# Designing a minibinder against a Clostridiaceae acetyltransferase

The target is an acetyltransferase (GNAT) family protein from Clostridiaceae.

Target sequence: MENIEFKKFSEFQRGIMFELLKDAYSFESRYEKTWITQWKEEDDFFYDNLHIADECGFVTTLNDIPIGFICWDPRSMPEYIEVCHNCIATEYKGNKFGKMQLQEAVKRLVNKNVKKLIVTTDERLVPAQKNYESVGFKFVQKRENGWNEEYAGKLMDYEMYCNKENSNS

Starting binder sequence: MKVIKELRKLVEELRKEGYEIYVSVKISGYVDLYVKDDDGKWYFYKFKDNEEEIKEVIERLKEDPKAFIK

In silico complex, binder last:
């Protein structure tokens, strides 16, 4: 039986975000070349500040094995919350786990009195694009990729409005 | 890009001096600077990942490591 849980970063050791990102992007080594320093900086920031980490994301486990994580940036509230990292380890891709992880995050975020959620991905990451669309994100625009369009293509911006104050349904 | 490496190095040097300051480059094309004041309150400053804006942040931090605390 699959036991999926969404656990606090504080239940894991420093490096979990870095290792999950490194694994999740291993299909194209140029992602690591571009982002490895930033992945370490984000992991260090979260593990230096676990109270922020535990409020701004979670680790997904399958039978107590960490298989992915998602995090977000709430600092532009009430205007928006930005989904930052959202990854599933290579072995567990192609199953429902990425969608389940994103659905749980969206469930937590739409209740935070924020106008919208936003996320940016790239043209190459088609499974991520589909997952964002499947949980209610709407495509906004493609734009020039300042970090490496050759392997990743253009940036793709998505948004999801959290319209609790003006609901007419 | 050379200027973002310079900013990262400056931030690391400031942390060694005891400032609680961090920088994060985002896939979205923005950079976040996080600074914690003496009372434990966090401030952030978001700017674009381009040479002009990064150089301005570097100059302000060199003049005053607490420039972005408001």
């Amino acid at each position: 039986m699959e036991n999926i849980e969404f656990k606090k970063f504080s239940e894991f050791q420093r490096g979990i975000m870095f290792e999950l990102l490194k694994d999740a992007y291993s299909f194209e080594s140029r992602y690591e070349k571009t982002w490895i320093t930033q992945w370490k900086e984000e992991d260090d920031f979260f593990y230096d500040n676990l109270h922020i980490a535990d409020e701004c994301g979670f680790v997904t486990t399958l039978n107590d094995i960490p298989i992915g994580f998602i995090c977000w940036d709430p600092r532009s509230m009430p205007e928006y919350i930005e989904v930052c990292h959202n990854c599933i380890a290579t072995e567990y891709k192609g199953n429902k786990f990425g969608k389940m992880q994103l659905q749980e995050a969206v469930k937590r975020l739409v209740n935070k009195n924020v106008k919208k959620l936003i996320v940016t991905t790239d043209e190459r990451l088609v499974p991520a694009q589909k997952n964002y669309e499947s949980v209610g994100f709407k495509f906004v625009q493609k734009r020039e990729n300042g970090w490496n369009e050759e392997y990743a293509g253009k940036l793709m911006d998505y948004e999801m409005y959290c319209n609790k104050e003006n609901s007419n349904s | 890009m050379k200027v973002i490496k310079e900013l990262r190095k400056l931030v690391e040097e400031l942390r060694k001096e005891g400032y609680e300051i961090y920088v994060s480059v985002k896939i979205s094309g923005y950079v976040d600077l996080y600074v914690k004041d003496d009372d434990g309150k966090w401030y952030f400053y978001k700017f674009k990942d381009n040479e002009e804006e990064i150089k301005e942040v570097i100059e302000r931090l060199k003049e005053d490591p607490k420039a972005f605390i408001k």

All structures and binding outcomes here are computed, and none has been tested experimentally.

## Variant 1

Problem: Which way do the binder replacements Arg8 to Lys and Phe44 to Met shift predicted affinity?

Solution: Sharply downward, with no reliable bound structure. In the starting binder, helix residue Arg8 lies against target Thr37 and forms a salt bridge with Glu41, while strand residue Phe44 rests on target Arg75. Keeping the positive charge is not enough, but either replacement could be responsible. Neither is kept.

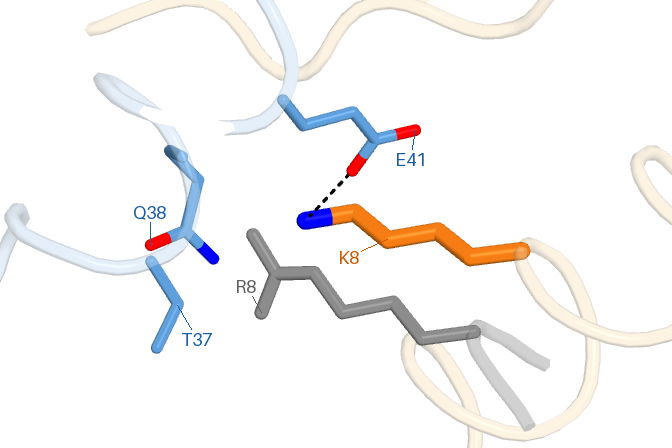
Arg8 to Lys near target Thr37, Gln38 and Glu41, with the old side chain gray, the new one orange and target residues blue. Only one of the repeated predictions is pictured each time, with dashes for its possible hydrogen bonds; the discussion ignores those that don't recur across predictions.

## Variant 2

Problem: Would Arg8 to Tyr be expected to mature affinity?

Solution: Yes, predicted affinity rises. Tyrosine gives up the salt bridge but covers target Thr37, Gln38 and Glu41, suggesting that a broad ring suits this helical surface. Target Glu41 gains a salt bridge from binder Arg15 and a backbone hydrogen bond from binder Val23. This variant becomes the parent sequence.

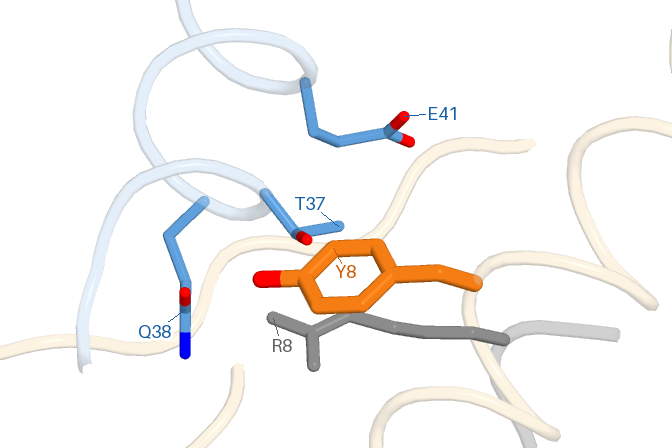
Arg8 to Tyr beside target Thr37, Gln38 and Glu41.

## Variant 3

Problem: What happens to modeled binding with Asp32 to Val?

Solution: It is roughly unchanged. On the binder's second strand, Asp32 pairs with target Arg75 but sits near negatively charged target Asp73. Valine removes both attraction and repulsion while still touching Arg75, so the effects may cancel. Binder Lys26 also loses its salt bridge to target Glu82. The parent sequence stays.

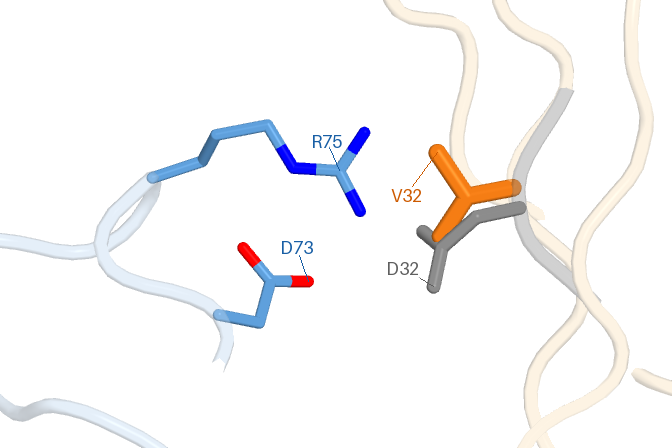
Asp32 to Val with target Asp73 and Arg75.

## Variant 4

Problem: Is Tyr22 to Leu with Val25 to Ser predicted to be neutral?

Solution: No, it is strongly detrimental, and no convincing complex emerges. On the binder's first strand, Tyr22 lies against target Phe45 and hydrogen-bonds to Asp48, while Val25 touches target Trp35. Leucine cannot make that hydrogen bond, and serine offers less nonpolar surface. Either could explain the loss, and both are dropped.

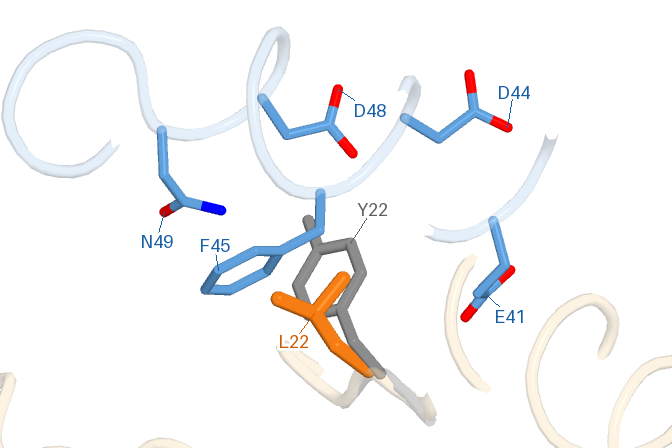
Tyr22 to Leu, overlaid on the parent's pose, near target Asp44, Phe45 and Asp48.

## Variant 5

Problem: In which direction does Ile27 to Glu move predicted affinity?

Solution: Downward. Binder loop residue Ile27 nestles among target Trp35, Thr120 and Trp147. Glutamate reaches target Leu155 but leaves Trp147, and its backbone hydrogen bond switches from Trp147 to Arg143. Placing a charge in these largely nonpolar surroundings is probably costly. Isoleucine stays.

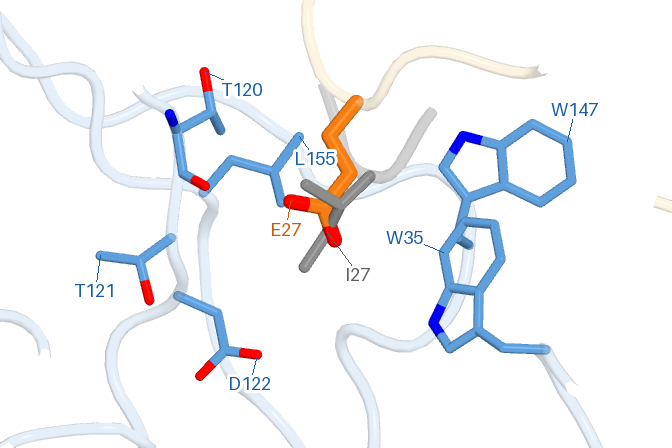
Ile27 to Glu among target Trp35, Thr120, Trp147 and Leu155.

## Variant 6

Problem: Does Lys2 to Gln count as affinity-maturing in the model?

Solution: No, predicted affinity stays about flat. Lys2, early in the binder's first helix, only grazes target Thr34, and glutamine makes no lasting contact. There seems to be little to lose here, and the parent sequence is retained.

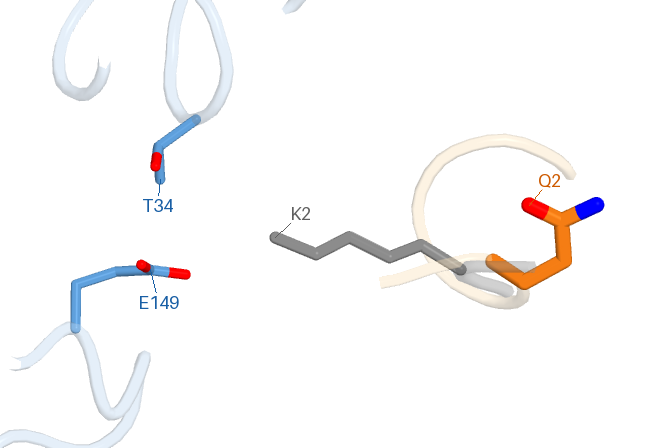
Lys2 to Gln near target Thr34 and Glu149.

## Variant 7

Problem: How does predicted binding respond to Arg15 to Val with Tyr22 to Asn?

Solution: It weakens greatly, leaving the binder without a dependable placement. Valine cannot replace the salt bridge from binder helix residue Arg15 to target Glu41. Asparagine can form hydrogen bonds but lacks the ring that Tyr22 lays on target Phe45. Their separate effects are unknown, and neither is kept.

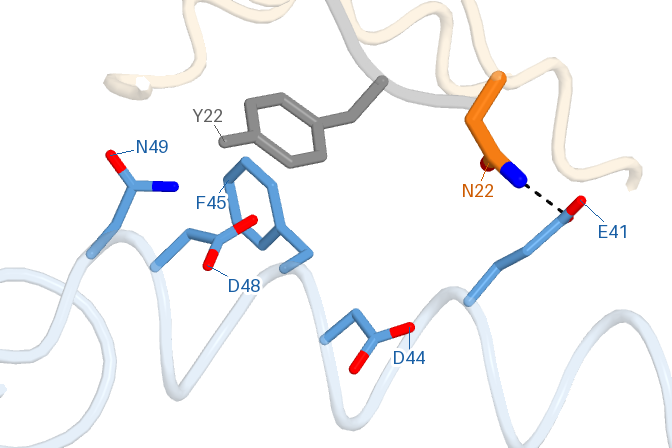
Tyr22 to Asn near target Asp44, Phe45 and Asp48.

## Variant 8

Problem: Is Lys26 to Met expected to be neutral for binding?

Solution: No, it is highly detrimental, and the model finds no trustworthy complex. Lys26, on the binder's first strand, forms salt bridges with target Asp73 and Glu82 despite lying near Arg75. Methionine is similarly long but uncharged, which suggests that this acidic patch calls for a positive charge. Lysine stays.

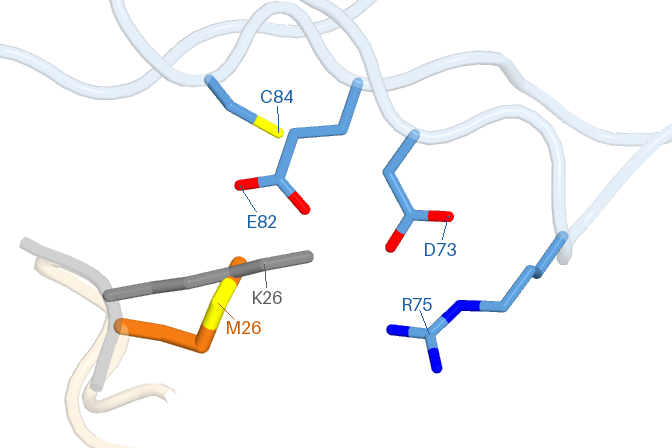
Lys26 to Met among target Asp73, Arg75, Glu82 and Cys84.

## Variant 9

Problem: Which way does predicted affinity go with Val25 to Ile and Phe44 to Asp?

Solution: Steeply downward. Isoleucine keeps target Trp35 and adds Trp147 and a backbone hydrogen bond to Gln38, while aspartate gains a salt bridge with target Arg75. However, binder Ile27 loses its packing and hydrogen bond with Trp147. That disturbance may contribute, though the contacts do not clearly explain so large a drop. Both replacements are discarded.

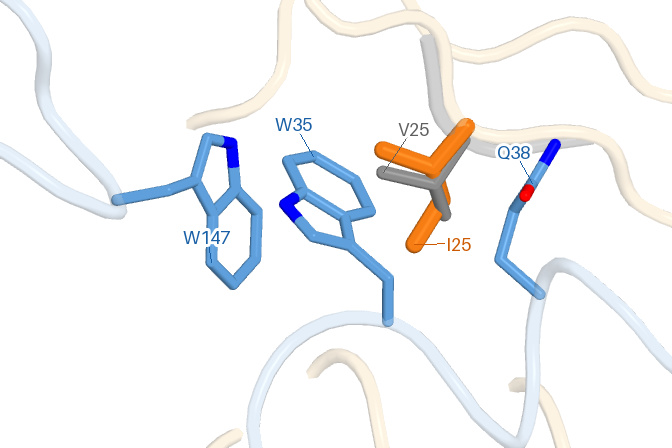
Val25 to Ile beside target Trp35, Gln38 and Trp147.

## Variant 10

Problem: Would Trp42 to Leu with Phe44 to Ser be predicted to mature affinity?

Solution: Yes, modeled affinity increases. Both sit on the binder's third strand. Leucine keeps tryptophan's contact with target Phe45 but gives up Asn49 and Ile52, and serine hydrogen-bonds to target Arg75 where phenylalanine leaned on it. Binder Lys36 gains a hydrogen bond to target Asn49. Smaller side chains may let the strand settle better, though neither earns the credit alone. Both enter the parent sequence.

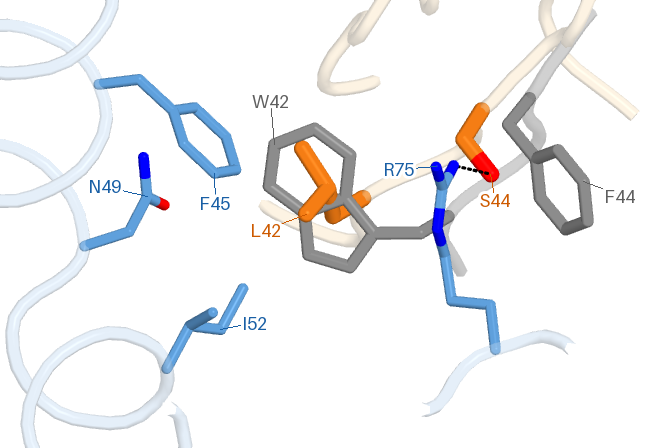
Trp42 to Leu and Phe44 to Ser with target Phe45, Asn49, Ile52 and Arg75.

## Variant 11

Problem: What happens to computed binding with Ser28 to Arg and Asp49 to Leu?

Solution: It improves. Both are binder loop positions. Arginine loses serine's hydrogen bond to target Glu82 but stretches across Glu82, Ile118 and Thr120, hydrogen-bonding to Thr120. Its backbone still bonds to target Arg143, despite their like charges. Leucine meets target Trp147, where aspartate had no stable contact, and binder Tyr30 now bonds to target Glu82. Added packing from either replacement could explain the gain, and both are carried forward.

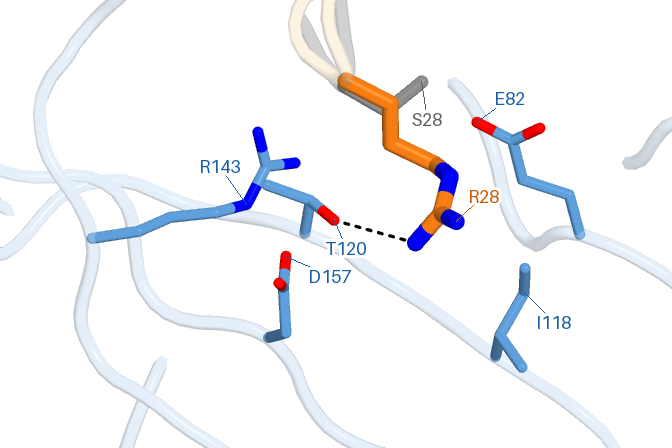
Ser28 to Arg among target Glu82, Ile118, Thr120, Arg143 and Asp157.

## Variant 12

Problem: Is Lys26 to Arg neutral as far as predicted binding goes?

Solution: Yes, essentially. Binder Lys26 now pairs with target Glu42, and arginine preserves both that salt bridge and the proximity to target Arg75. Together with the methionine result, this suggests that charge matters more than exact shape. The parent sequence keeps lysine.

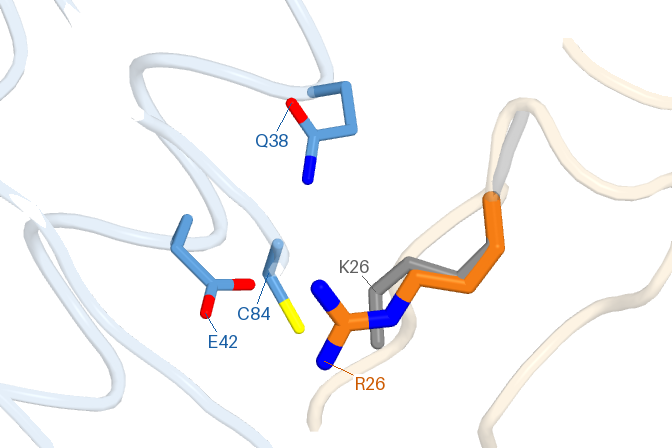
Lys26 to Arg near target Gln38, Glu42 and Cys84.

## Variant 13

Problem: In which direction does Asp32 to Val shift predicted affinity in the current parent sequence?

Solution: Upward. Valine again trades the salt bridge with target Arg75 for packing and removes the repulsion from target Asp73. This time binder Lys46 gains a hydrogen bond to target Tyr80, Met1 meets target Trp147, and Lys26 no longer crowds the charge of target Arg75. Since the same replacement was neutral in Variant 3, its value appears to depend on the surrounding binder residues. Val32 is adopted.

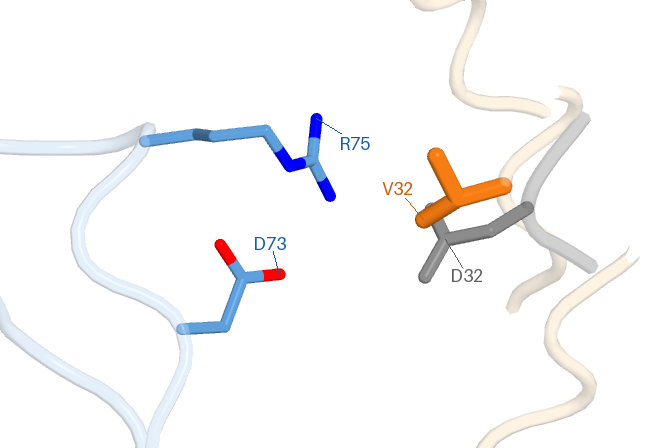
Asp32 to Val beside target Asp73 and Arg75.

## Variant 14

Problem: Would Val25 to Pro with Val32 to Asp be expected to mature affinity?

Solution: No, it erodes predicted affinity. Proline keeps the backbone hydrogen bond to target Gln38 but leaves Trp35 for Gln38 and Trp147. Aspartate restores both the salt bridge with target Arg75 and the repulsion from Asp73. Undoing the previous replacement could explain the decline by itself, so proline's effect is uncertain. Both valines stay.

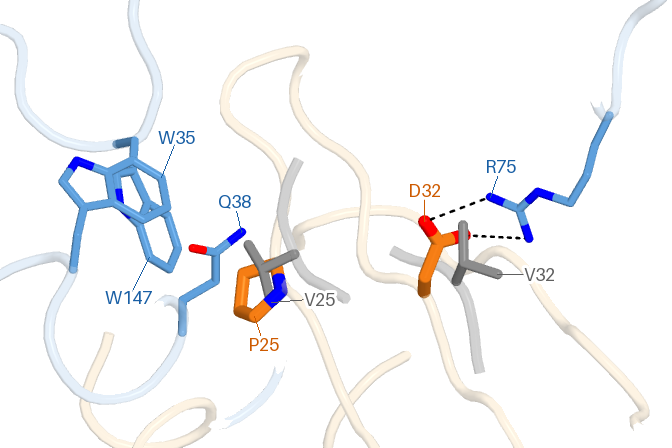
Val25 to Pro and Val32 to Asp with target Trp35, Gln38, Arg75 and Trp147.

## Variant 15

Problem: How does modeled binding fare with Met1 to Ile and Arg28 to Tyr?

Solution: It gets much weaker, with no credible docked arrangement. Met1, at the binder's tip, touches target Trp147. Arg28 lies across target Ile118 and Thr120 and now also forms a salt bridge with Asp157, which tyrosine cannot do. That loss is a plausible cause, but the shorter, branched isoleucine may also matter. Neither is kept.

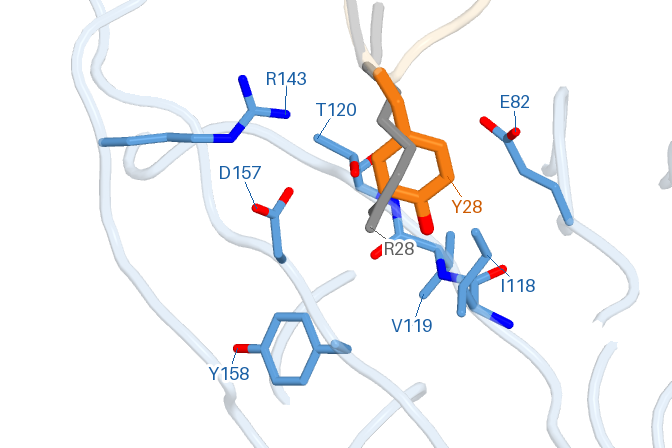
Arg28 to Tyr, overlaid on the parent's pose, near target Ile118, Thr120, Arg143 and Asp157.

## Variant 16

Problem: Is Arg15 to Tyr a neutral change for predicted binding?

Solution: No, it is severely detrimental, and the bound position becomes uncertain. This replacement alone removes the charge that pairs with target Glu41, suggesting that the salt bridge matters, consistent with Variant 7. The ring that suits binder position 8 does not serve here. Arginine stays.

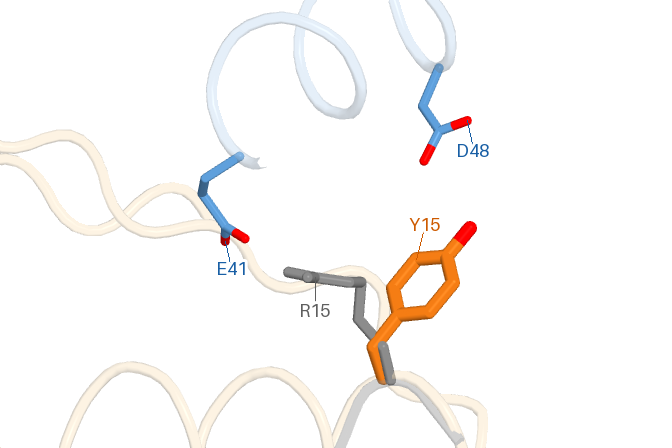
Arg15 to Tyr, overlaid on the parent's pose, near target Glu41 and Asp48.

## Variant 17

Problem: Which way does Ser44 to Gln shift predicted affinity?

Solution: Far downward, with no well-defined complex. Binder Ser44 hydrogen-bonds to target Arg75, and the longer glutamine may place its polar group poorly. Size alone is an incomplete explanation, since earlier parents accommodate phenylalanine here. Serine is retained.

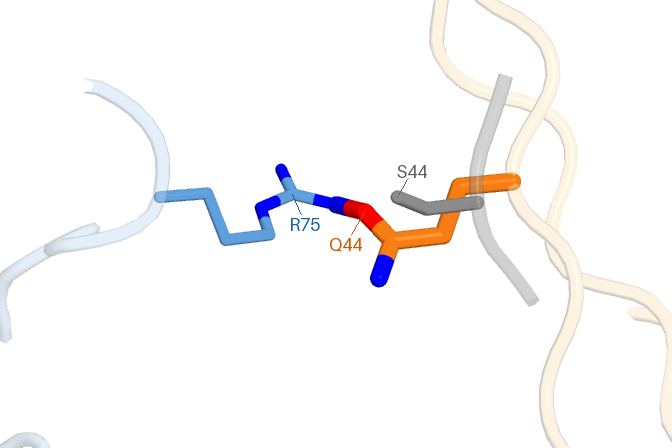
Ser44 to Gln beside target Arg75.

## What the predictions favor

The best design is Variant 13, which carries Arg8 to Tyr, Ser28 to Arg, Asp32 to Val, Trp42 to Leu, Phe44 to Ser and Asp49 to Leu. It is predicted to bind far better than the starting binder, with a confidently modeled interface.

Final binder sequence: MKVIKELYKLVEELRKEGYEIYVSVKIRGYVVLYVKDDDGKLYSYKFKLNEEEIKEVIERLKEDPKAFIK

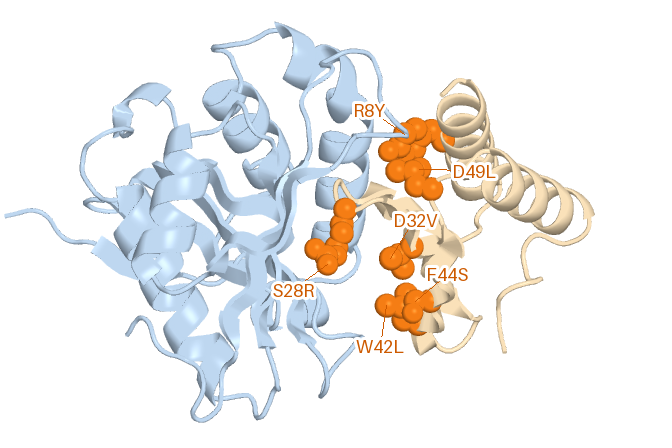
The final complex, with the target pale blue, the binder pale orange and side chains that differ from the start as orange spheres.

Along the target's helical face, the predictions favor an aromatic ring at binder position 8 over target Thr37, Gln38 and Glu41, and arginine at binder position 15 to pair with Glu41. Binder Tyr22, Tyr34 and Leu42 gather around target Phe45, with Tyr22 also bonding to Asp48, although it was only replaced alongside another residue.

Around target Trp35 and Trp147, they favor nonpolar side chains: binder Val25 and Ile27 at the former, Met1 and Leu49 at the latter. Binder Arg28 reaches over target Ile118 and Thr120 to Asp157. Beside target Arg75, the preferred pairing is uncharged, with valine at binder position 32 and serine at 44. Binder position 26 appears to need lysine or arginine, though it has no steady contact in the final model.

On the binder, the predictions argue against removing the positive charge at 15 or 26, putting glutamate at 27, or lengthening Ser44 to glutamine. They also caution against adding an acid just to pair with target Arg75, since a new salt bridge can accompany weaker predicted binding.